A methionine on a strand, in company with several isoleucines and a mix of polar and charged residues, marks the site examined here on the inhibitor I9 domain-containing protein from Suillus. The binder is a nanobody.

Target sequence, possibly a single domain of the protein: MPKFIVSLQSGADYEATTREIKKQGGSIVDDSMKIIGMITVQMSDEGASSLKSLSSDIISVEPDQEVTIQAA

Starting nanobody: EVQLVESGGGLVQPGGSLTLSCAASGFTLSGYINAWYRQAPGKKRELVAGILRDGSPGYADSVKGRFTISRDNAKNSVYLQMNSLRAEDTAVYYCAAIIIDTDLGRLLAYWGQGTLVTVSS

Backbone model:
Amino acid sequence: MPKFIVSLQSGADYEATTREIKKQGGSIVDDSMKIIGMITVQMSDEGASSLKSLSSDIISVEPDQEVTIQAA
Amino acid sequence: EVQLVESGGGLVQPGGSLTLSCAASGFTLSGYINAWYRQAPGKKRELVAGILRDGSPGYADSVKGRFTISRDNAKNSVYLQMNSLRAEDTAVYYCAAIIIDTDLGRLLAYWGQGTLVTVSS
């Protein structure tokens, strides 16, 4: 299953959001960035595309393809 | 040109304090999530503190109550005040500016080159 970065609003209900992710067949695979409102989930493309419309606490759902622009 | 430049690292005794600074040029820090990461020898880079675009701070449990993140938008700078330093805080500290780029459909991050903090007697 592919991985996605889910960004959350300030003050988001993390537990309710993770319950919705699990209901859509996903799993939480990395919450190390939770303190800045980001969690990594593993789920189908279809499940991930529906998340933003299912939770007002979700700002964005993006593929876990980090691109680093190094500051000079 | 886009830059993040960390400063303020050095050698300090246990229980001491340091203030790390991160100055941005070429872009506006407050449009991004601003974060401090650290990497100790032989360990993975870890997120220690972040400040959201609305100014809400967050801290890793290992540093809560000892570290304070702040942002000065007029100076386009973010700071990490480190108090009650311990040997396990020894690491290279990196400043990052993070944004979700919806046009590219991915996470973008700018990184500094790091500043070394050594806590040793």
């Amino acid at each position: 299953m592919p991985k996605f970065i889910v960004s959350l609003q300030s003050g988001a209900d993390y537990e309710a959001t993770t319950r919705e992710i699990k209901k859509q067949g996903g799993s939480i695979v990395d919450d190390s960035m939770k303190i800045i409102g980001m969690i990594t989930v593993q789920m189908s493309d279809e499940g991930a595309s529906s998340l933003k419309s299912l939770s007002s606490d979700i700002i964005s759902v993006e593929p876990d393809q980090e691109v680093t622009i190094q500051a000079a | 040109e886009v830059q993040l430049v960390e400063s303020g690292g050095g050698l300090v005794q246990p229980g001491g304090s340091l203030t790390l600074s991160c100055a941005a040029s070429g872009f506006t820090l407050s449009g991004y999530i601003n974060a401090w990461y650290r990497q100790a020898p032989g360990k993975k880079r870890e997120l220690v503190a972040g400040i959201l675009r609305d100014g809400s701070p967050g801290y890793a449990d290992s540093v809560k109550g000892r570290f304070t993140i702040s942002r000065d938008n007029a100076k386009n700078s973010v700071y990490l005040q480190m108090n009650s330093l311990r040997a396990e805080d020894t690491a290279v500290y990196y400043c990052a500016a993070i944004i979700i780029d919806t046009d590219l459909g991915r996470l973008l991050a700018y990184w500094g080159q790091g500043t070394l903090v050594t806590v040793s007697s």

All structures and binding outcomes described here are computed, and none is measured in a laboratory. Each step edits the baseline, the best nanobody so far. Numbering runs sequentially along each chain and follows no antibody scheme.

## Step 1: Y110W

Consider first Y110W, in CDR3, which is predicted to leave binding about the same. Tryptophan offers a larger aromatic surface than tyrosine, but neither the starting design nor the variant can be placed reliably on the target. The baseline stands.

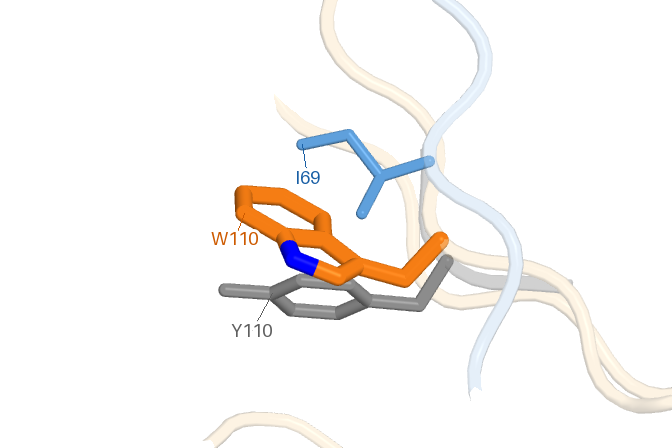
Y110W near target Ile69, with the old side chain in gray, the new one in orange and the target in blue. These views use one predicted model apiece and draw its polar contacts as dashes; a bond that most other predictions lack is treated as absent in the text.

## Step 2: Y110I

Given Y110I, binding is expected to be essentially unaltered. Exchanging the ring for a branched aliphatic group keeps the position hydrophobic and leaves the binding geometry unresolved. Tyrosine stays.

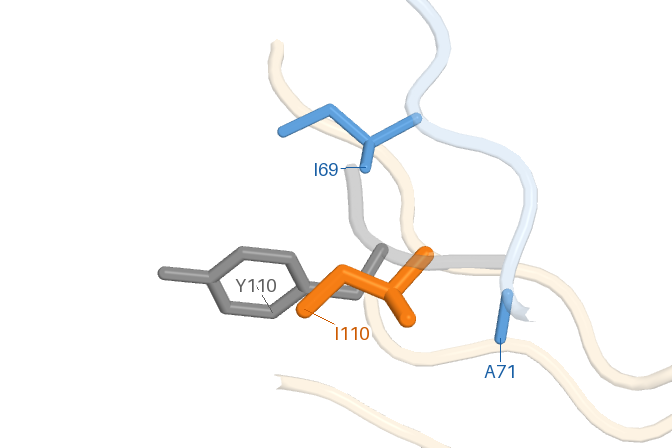
Y110I beside target Ile69 and Ala71.

## Step 3: G58Y

The G58Y variant is predicted to engage the target less strongly than the baseline, and is set aside. A bulky ring in place of glycine may crowd or constrain CDR2, although no dependable contacts are available to test that idea.

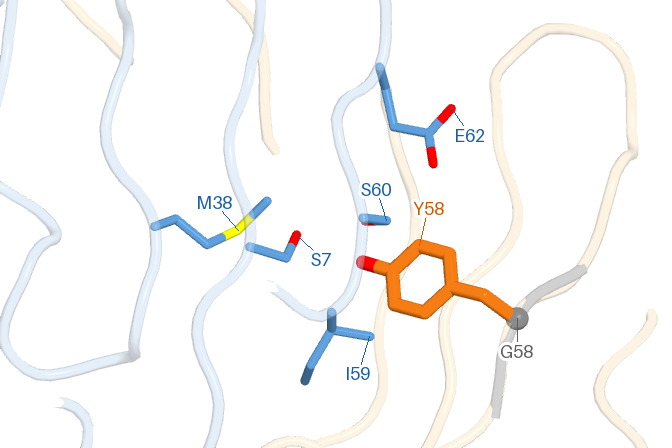
G58Y near target Ser7, Met38 and Glu62, with the old binder laid onto the new pose.

## Step 4: I33L+Y110R

The predicted effect of I33L+Y110R on binding is negative. One edit moves a side-chain branch in CDR1, while the other replaces a CDR3 ring with a positive charge. The complex remains uncertain and the loss cannot be assigned to either edit, so neither is kept.

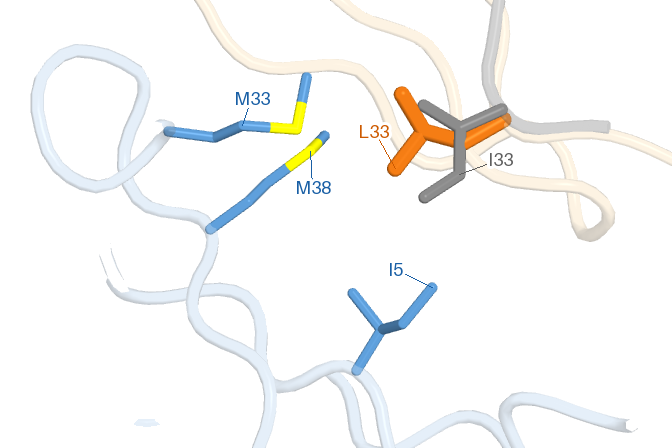
I33L near target Ile5, Met33 and Met38, with the old binder laid onto the new pose.

## Step 5: T102E

As modelled, T102E is of little consequence for binding. Adding a negative charge at this point in CDR3 does not settle the nanobody into a definite orientation, and threonine is retained.

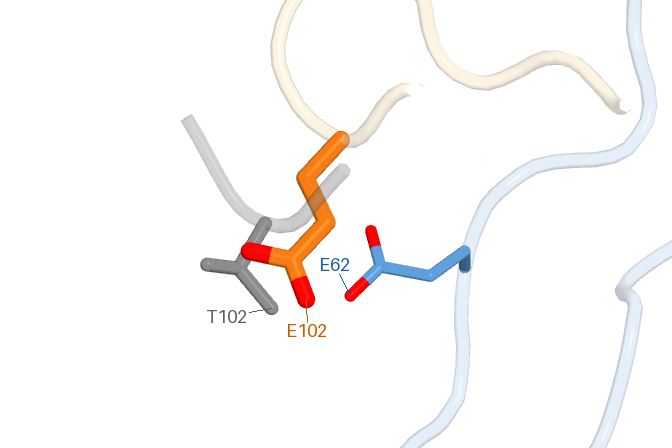
T102E shown with target Glu62.

## Step 6: R106W

Turning to R106W, the prediction is that it hurts binding. CDR3 exchanges a flexible, charged side chain for a rigid aromatic one, but without a trustworthy complex the cause remains open. The edit is dropped.

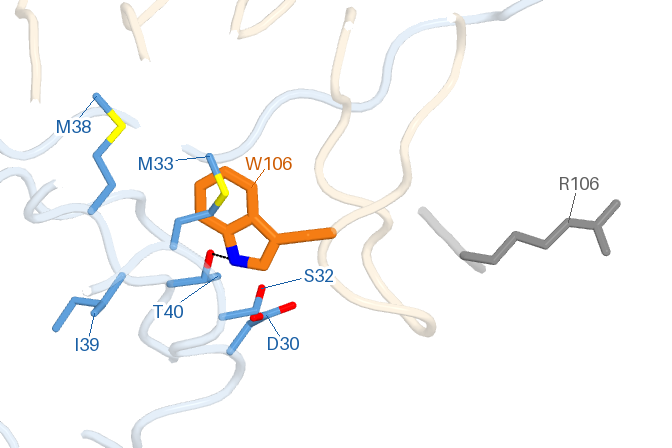
R106W near target Asp30, Met33 and Met38, with the old binder laid onto the new pose.

## Step 7: I100N

Given I100N, expected binding is much as before. A polar amide replaces a hydrophobic CDR3 side chain of similar size, and the placement on the target is still undetermined. The starting design remains the baseline.

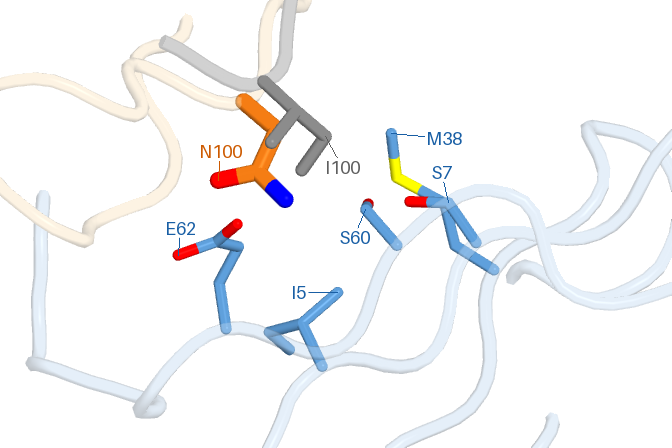
I100N with target Ile5, Ser7, Met38, Ser60 and Glu62.

## Step 8: G105R

The G105R variant is predicted to engage the target more strongly than the baseline. Where the glycine design has no reliable placement, Arg105 in CDR3 rests against target Glu62 and Pro63 and forms a salt bridge with that glutamate. A long cationic side chain meeting an acidic one plausibly helps fix the loop on this strand. G105R enters the baseline.

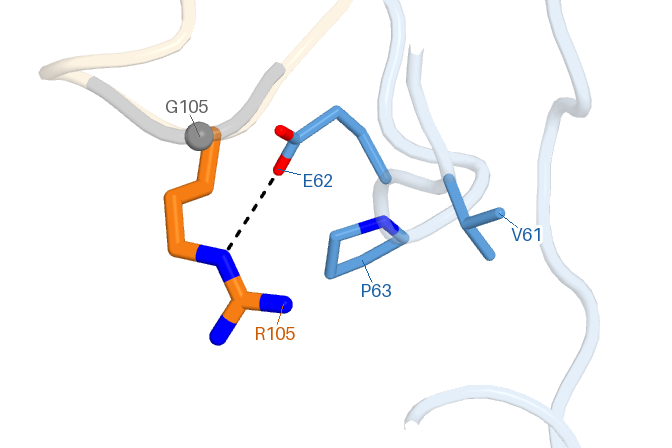
G105R beside target Val61, Glu62 and Pro63.

## Step 9: L108R

The computed effect of L108R on binding is about neutral. In CDR3, Leu108 only grazes target Val67, and arginine similarly grazes target Val67 and Ile69, while binder Gln3 loses its contact with target Ala72. This side chain seems peripheral, and the new charge finds no acidic partner. The edit is not adopted.

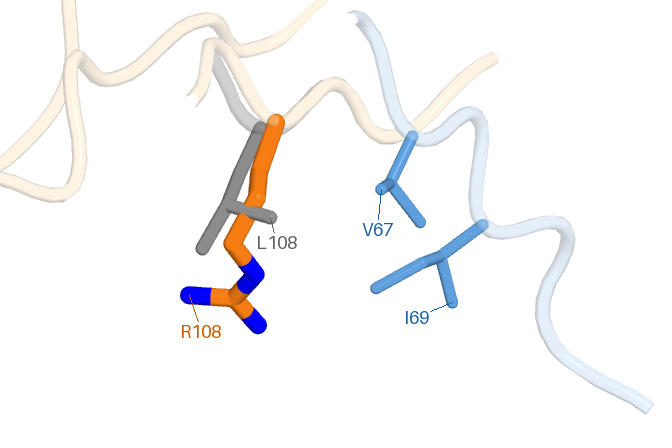
L108R beside target Val67 and Ile69.

## Step 10: L107Q

As modelled, L107Q is a loss for binding. Leu107 in CDR3 lies against target Ile5 and Met38, whereas the glutamine variant can no longer be positioned with confidence. A polar amide is probably a poor match for this hydrophobic patch, and leucine stays.

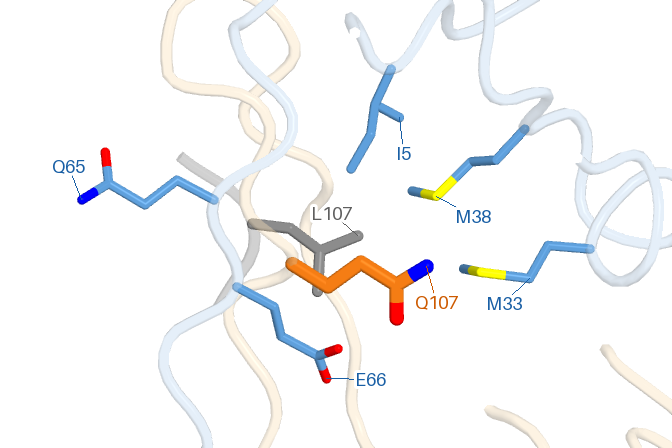
L107Q laid onto the earlier design's pose, near target Ile5, Met33 and Met38.

## Step 11: Y110Q

Consider Y110Q, which is predicted to weaken binding. Binder Tyr110 has no persistent target contact in the baseline, yet with glutamine the whole complex becomes uncertain. The contacts do not explain this result, and the edit is discarded.

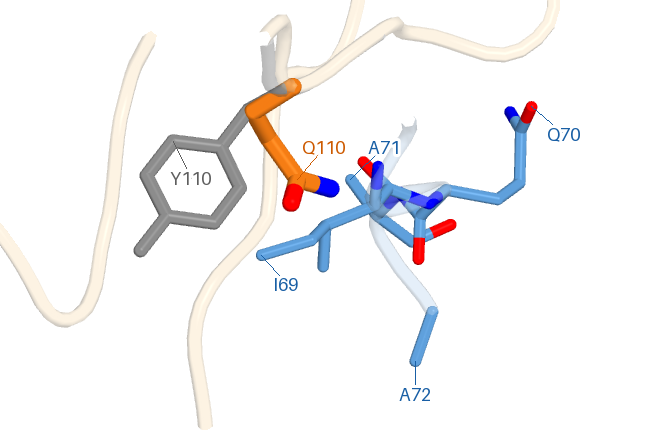
Y110Q laid onto the earlier design's pose, near target Ile69, Gln70, Ala71 and Ala72.

## Step 12: R106I

Given R106I, binding is expected to be greatly diminished. Binder Arg106 leans on target Gln65, and the isoleucine variant loses a dependable orientation. Since tryptophan also fares worse here, arginine's flexible reach or its charge may suit this polar neighbour better than hydrophobic bulk does. Arginine is retained.

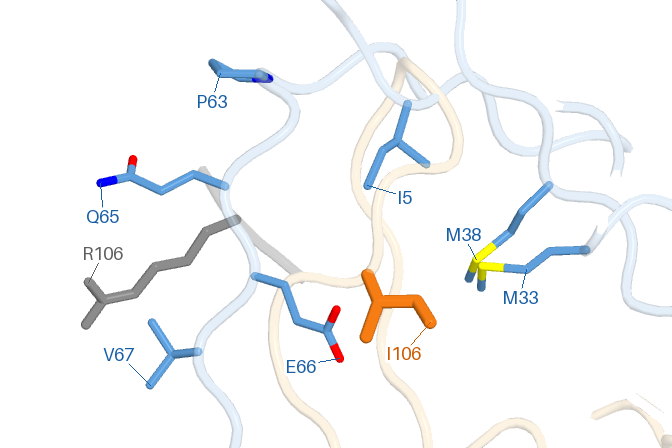
R106I laid onto the earlier design's pose, near target Gln65, Glu66 and Val67.

## Step 13: A109K

The A109K variant is predicted to engage the target far more strongly than the baseline. Ala109 in CDR3 merely brushes target Val67, Thr68 and Ile69. Lysine packs against target Glu66 and Thr68, forms a salt bridge with Glu66, and makes backbone-to-backbone hydrogen bonds with target Val67 and Ile69. Binder Leu4 and Tyr110 also come to rest on target Ala71.

Alanine has the same backbone groups, so a reasonable inference is that the charge pair draws CDR3 into register with the target strand, allowing the main chains to bond. A109K joins G105R in the baseline.

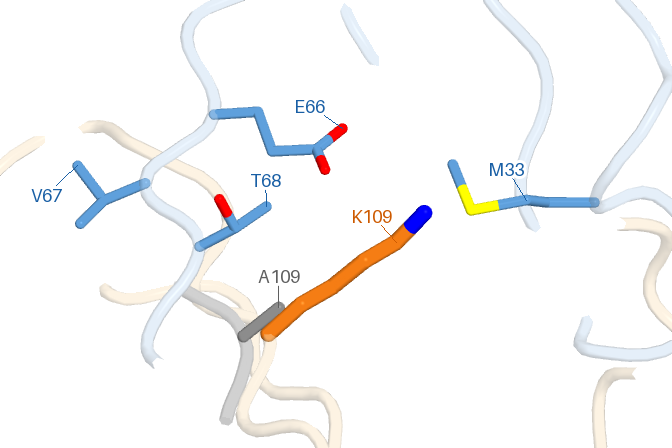
A109K among target Met33, Glu66, Val67 and Thr68.

## Step 14: L52Y+L108I

The predicted effect of L52Y+L108I on binding is positive. In CDR2, Tyr52 preserves leucine's packing on target Ser10 and Ile36, extends it to target Gly37, and hydrogen bonds to that glycine's backbone. Binder Leu108 by now packs against target Val67 and Ile69, which isoleucine only skims. Meanwhile, binder Lys109 gains contact with target Met33 and loses it with target Thr68.

Tyrosine's longer reach and its hydroxyl offer a plausible explanation, but neither edit is tested alone and the credit belongs to the pair. Both are carried forward.

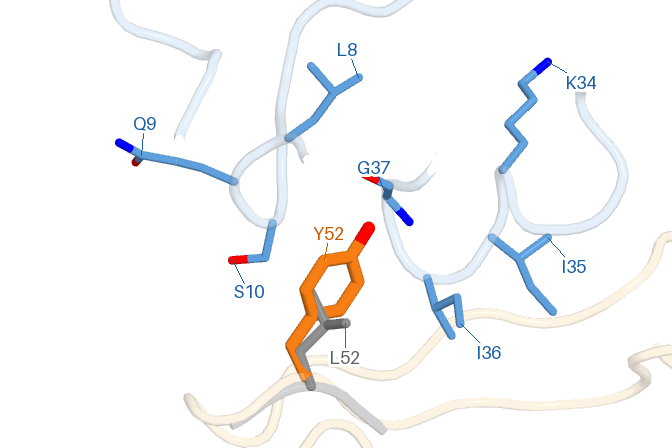
L52Y beside target Ser10, Ile36 and Gly37.

## Step 15: Y59W

Judged by the prediction, Y59W is a loss for binding. Either ring at this CDR2 position makes only glancing contact with target Ile35, so the interface offers no clear cause. The larger indole may fit less well within the nanobody itself. Tyrosine stays.

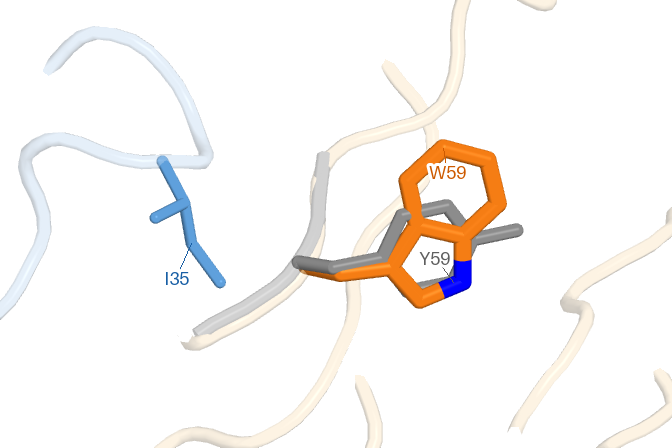
Y59W shown with target Ile35.

## Step 16: G58P

Turning to G58P, the edit is predicted to hurt binding. Proline sits against target Ile35, which glycine scarcely reaches, and binder Tyr52 gains a hydrogen bond to the backbone of that isoleucine. However, the backbone of binder Trp111 loses its hydrogen bond to target Gln70. With tyrosine also unfavorable at position 58, glycine's smallness or flexibility may matter more than added packing. The baseline is unchanged.

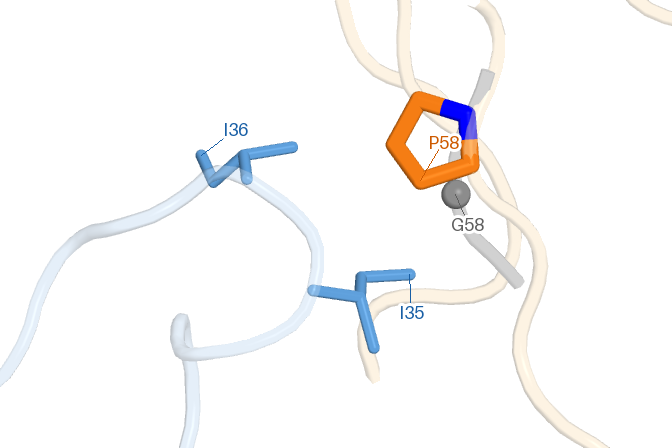
G58P beside target Ile35 and Ile36.

## Step 17: R106H+Y110A

Given R106H+Y110A, expected binding is diminished. Histidine keeps arginine's contacts with target Gln65 and Val67, while alanine keeps tyrosine's contact with target Ile69 but no longer reaches target Ala71. Backbone hydrogen bonds from binder Leu4 to target Ala71 and from binder Trp111 to target Gln70 disappear, although binder Ile100 gains packing on target Ile5. A looser hold on the end of the target chain may explain the loss, but the edits' effects cannot be separated. Neither is kept.

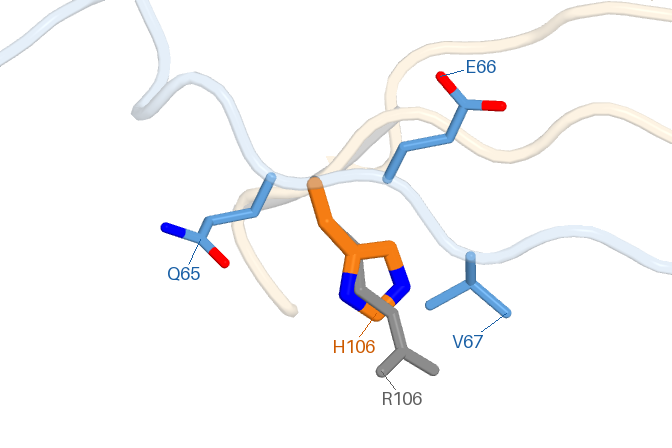
R106H beside target Gln65, Glu66 and Val67.

## Step 18: Y59L

The Y59L variant is predicted to engage the target about as strongly as the baseline. Leucine, like tyrosine, only brushes target Ile35, and new packing of binder Tyr52 on target Gln9 and Ile35 brings no evident benefit. Position 59 apparently does not require a ring, but the baseline stands.

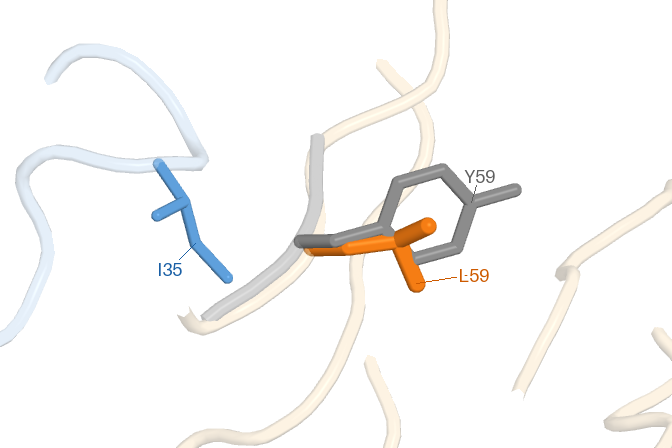
Y59L shown with target Ile35.

## Step 19: S56A

The computed effect of S56A on binding is about neutral. Serine and alanine at this CDR2 position both make marginal contact with target Ser10, suggesting that the binder's hydroxyl contributes little. Serine is retained.

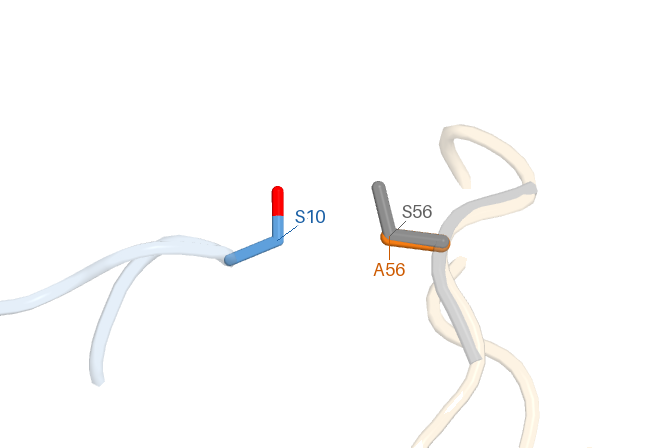
S56A shown with target Ser10.

## The resulting design and the target's preferences

The best design is the baseline established in step 14, L52Y+G105R+L108I+A109K. It is predicted to bind far better than the starting nanobody, and its interface is modelled with confidence.

Final nanobody: EVQLVESGGGLVQPGGSLTLSCAASGFTLSGYINAWYRQAPGKKRELVAGIYRDGSPGYADSVKGRFTISRDNAKNSVYLQMNSLRAEDTAVYYCAAIIIDTDLRRLIKYWGQGTLVTVSS

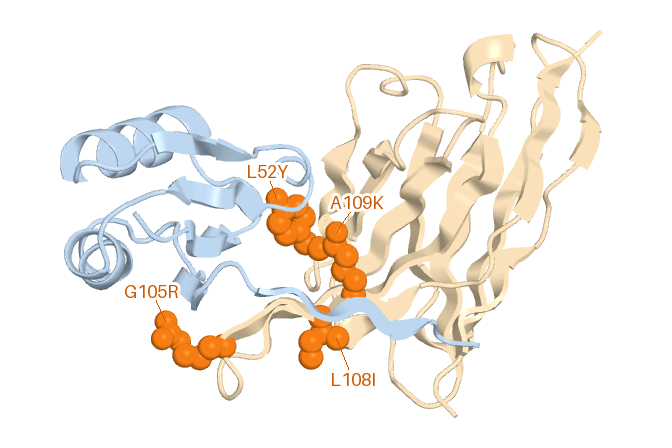
The whole final complex, with the target in pale blue, the binder in pale orange and the side chains that differ from the start as orange spheres.

The predictions favor a binder that runs alongside the target strand from Gln65 onward and pairs with its backbone, here through binder Leu107, Lys109 and Trp111. They also favor long cationic side chains placed where they meet a target glutamate: Arg105 at Glu62 and, above all, Lys109 at Glu66. Positive charge without such a partner, as at binder position 108, brings no predicted gain.

Between these charge pairs, the preferred binder residues are arginine at 106, against target Gln65 and Val67, and a hydrophobic leucine at 107, against target Ile5, Met33 and Met38. A sizeable, largely nonpolar residue such as tyrosine appears to suit position 110, over target Ile69 and Ala71. Binder Tyr52, favored together with Ile108, adds packing and a hydrogen bond at target Gly37, while binder Ile33 and Leu47 cover neighbouring target Ile36, and binder Ile98 and Ile100 cover target Met38.

The predictions argue against glutamine at binder positions 107 or 110, hydrophobic replacements for Arg106, a bulky or rigid substitute for Gly58, and tryptophan at position 59.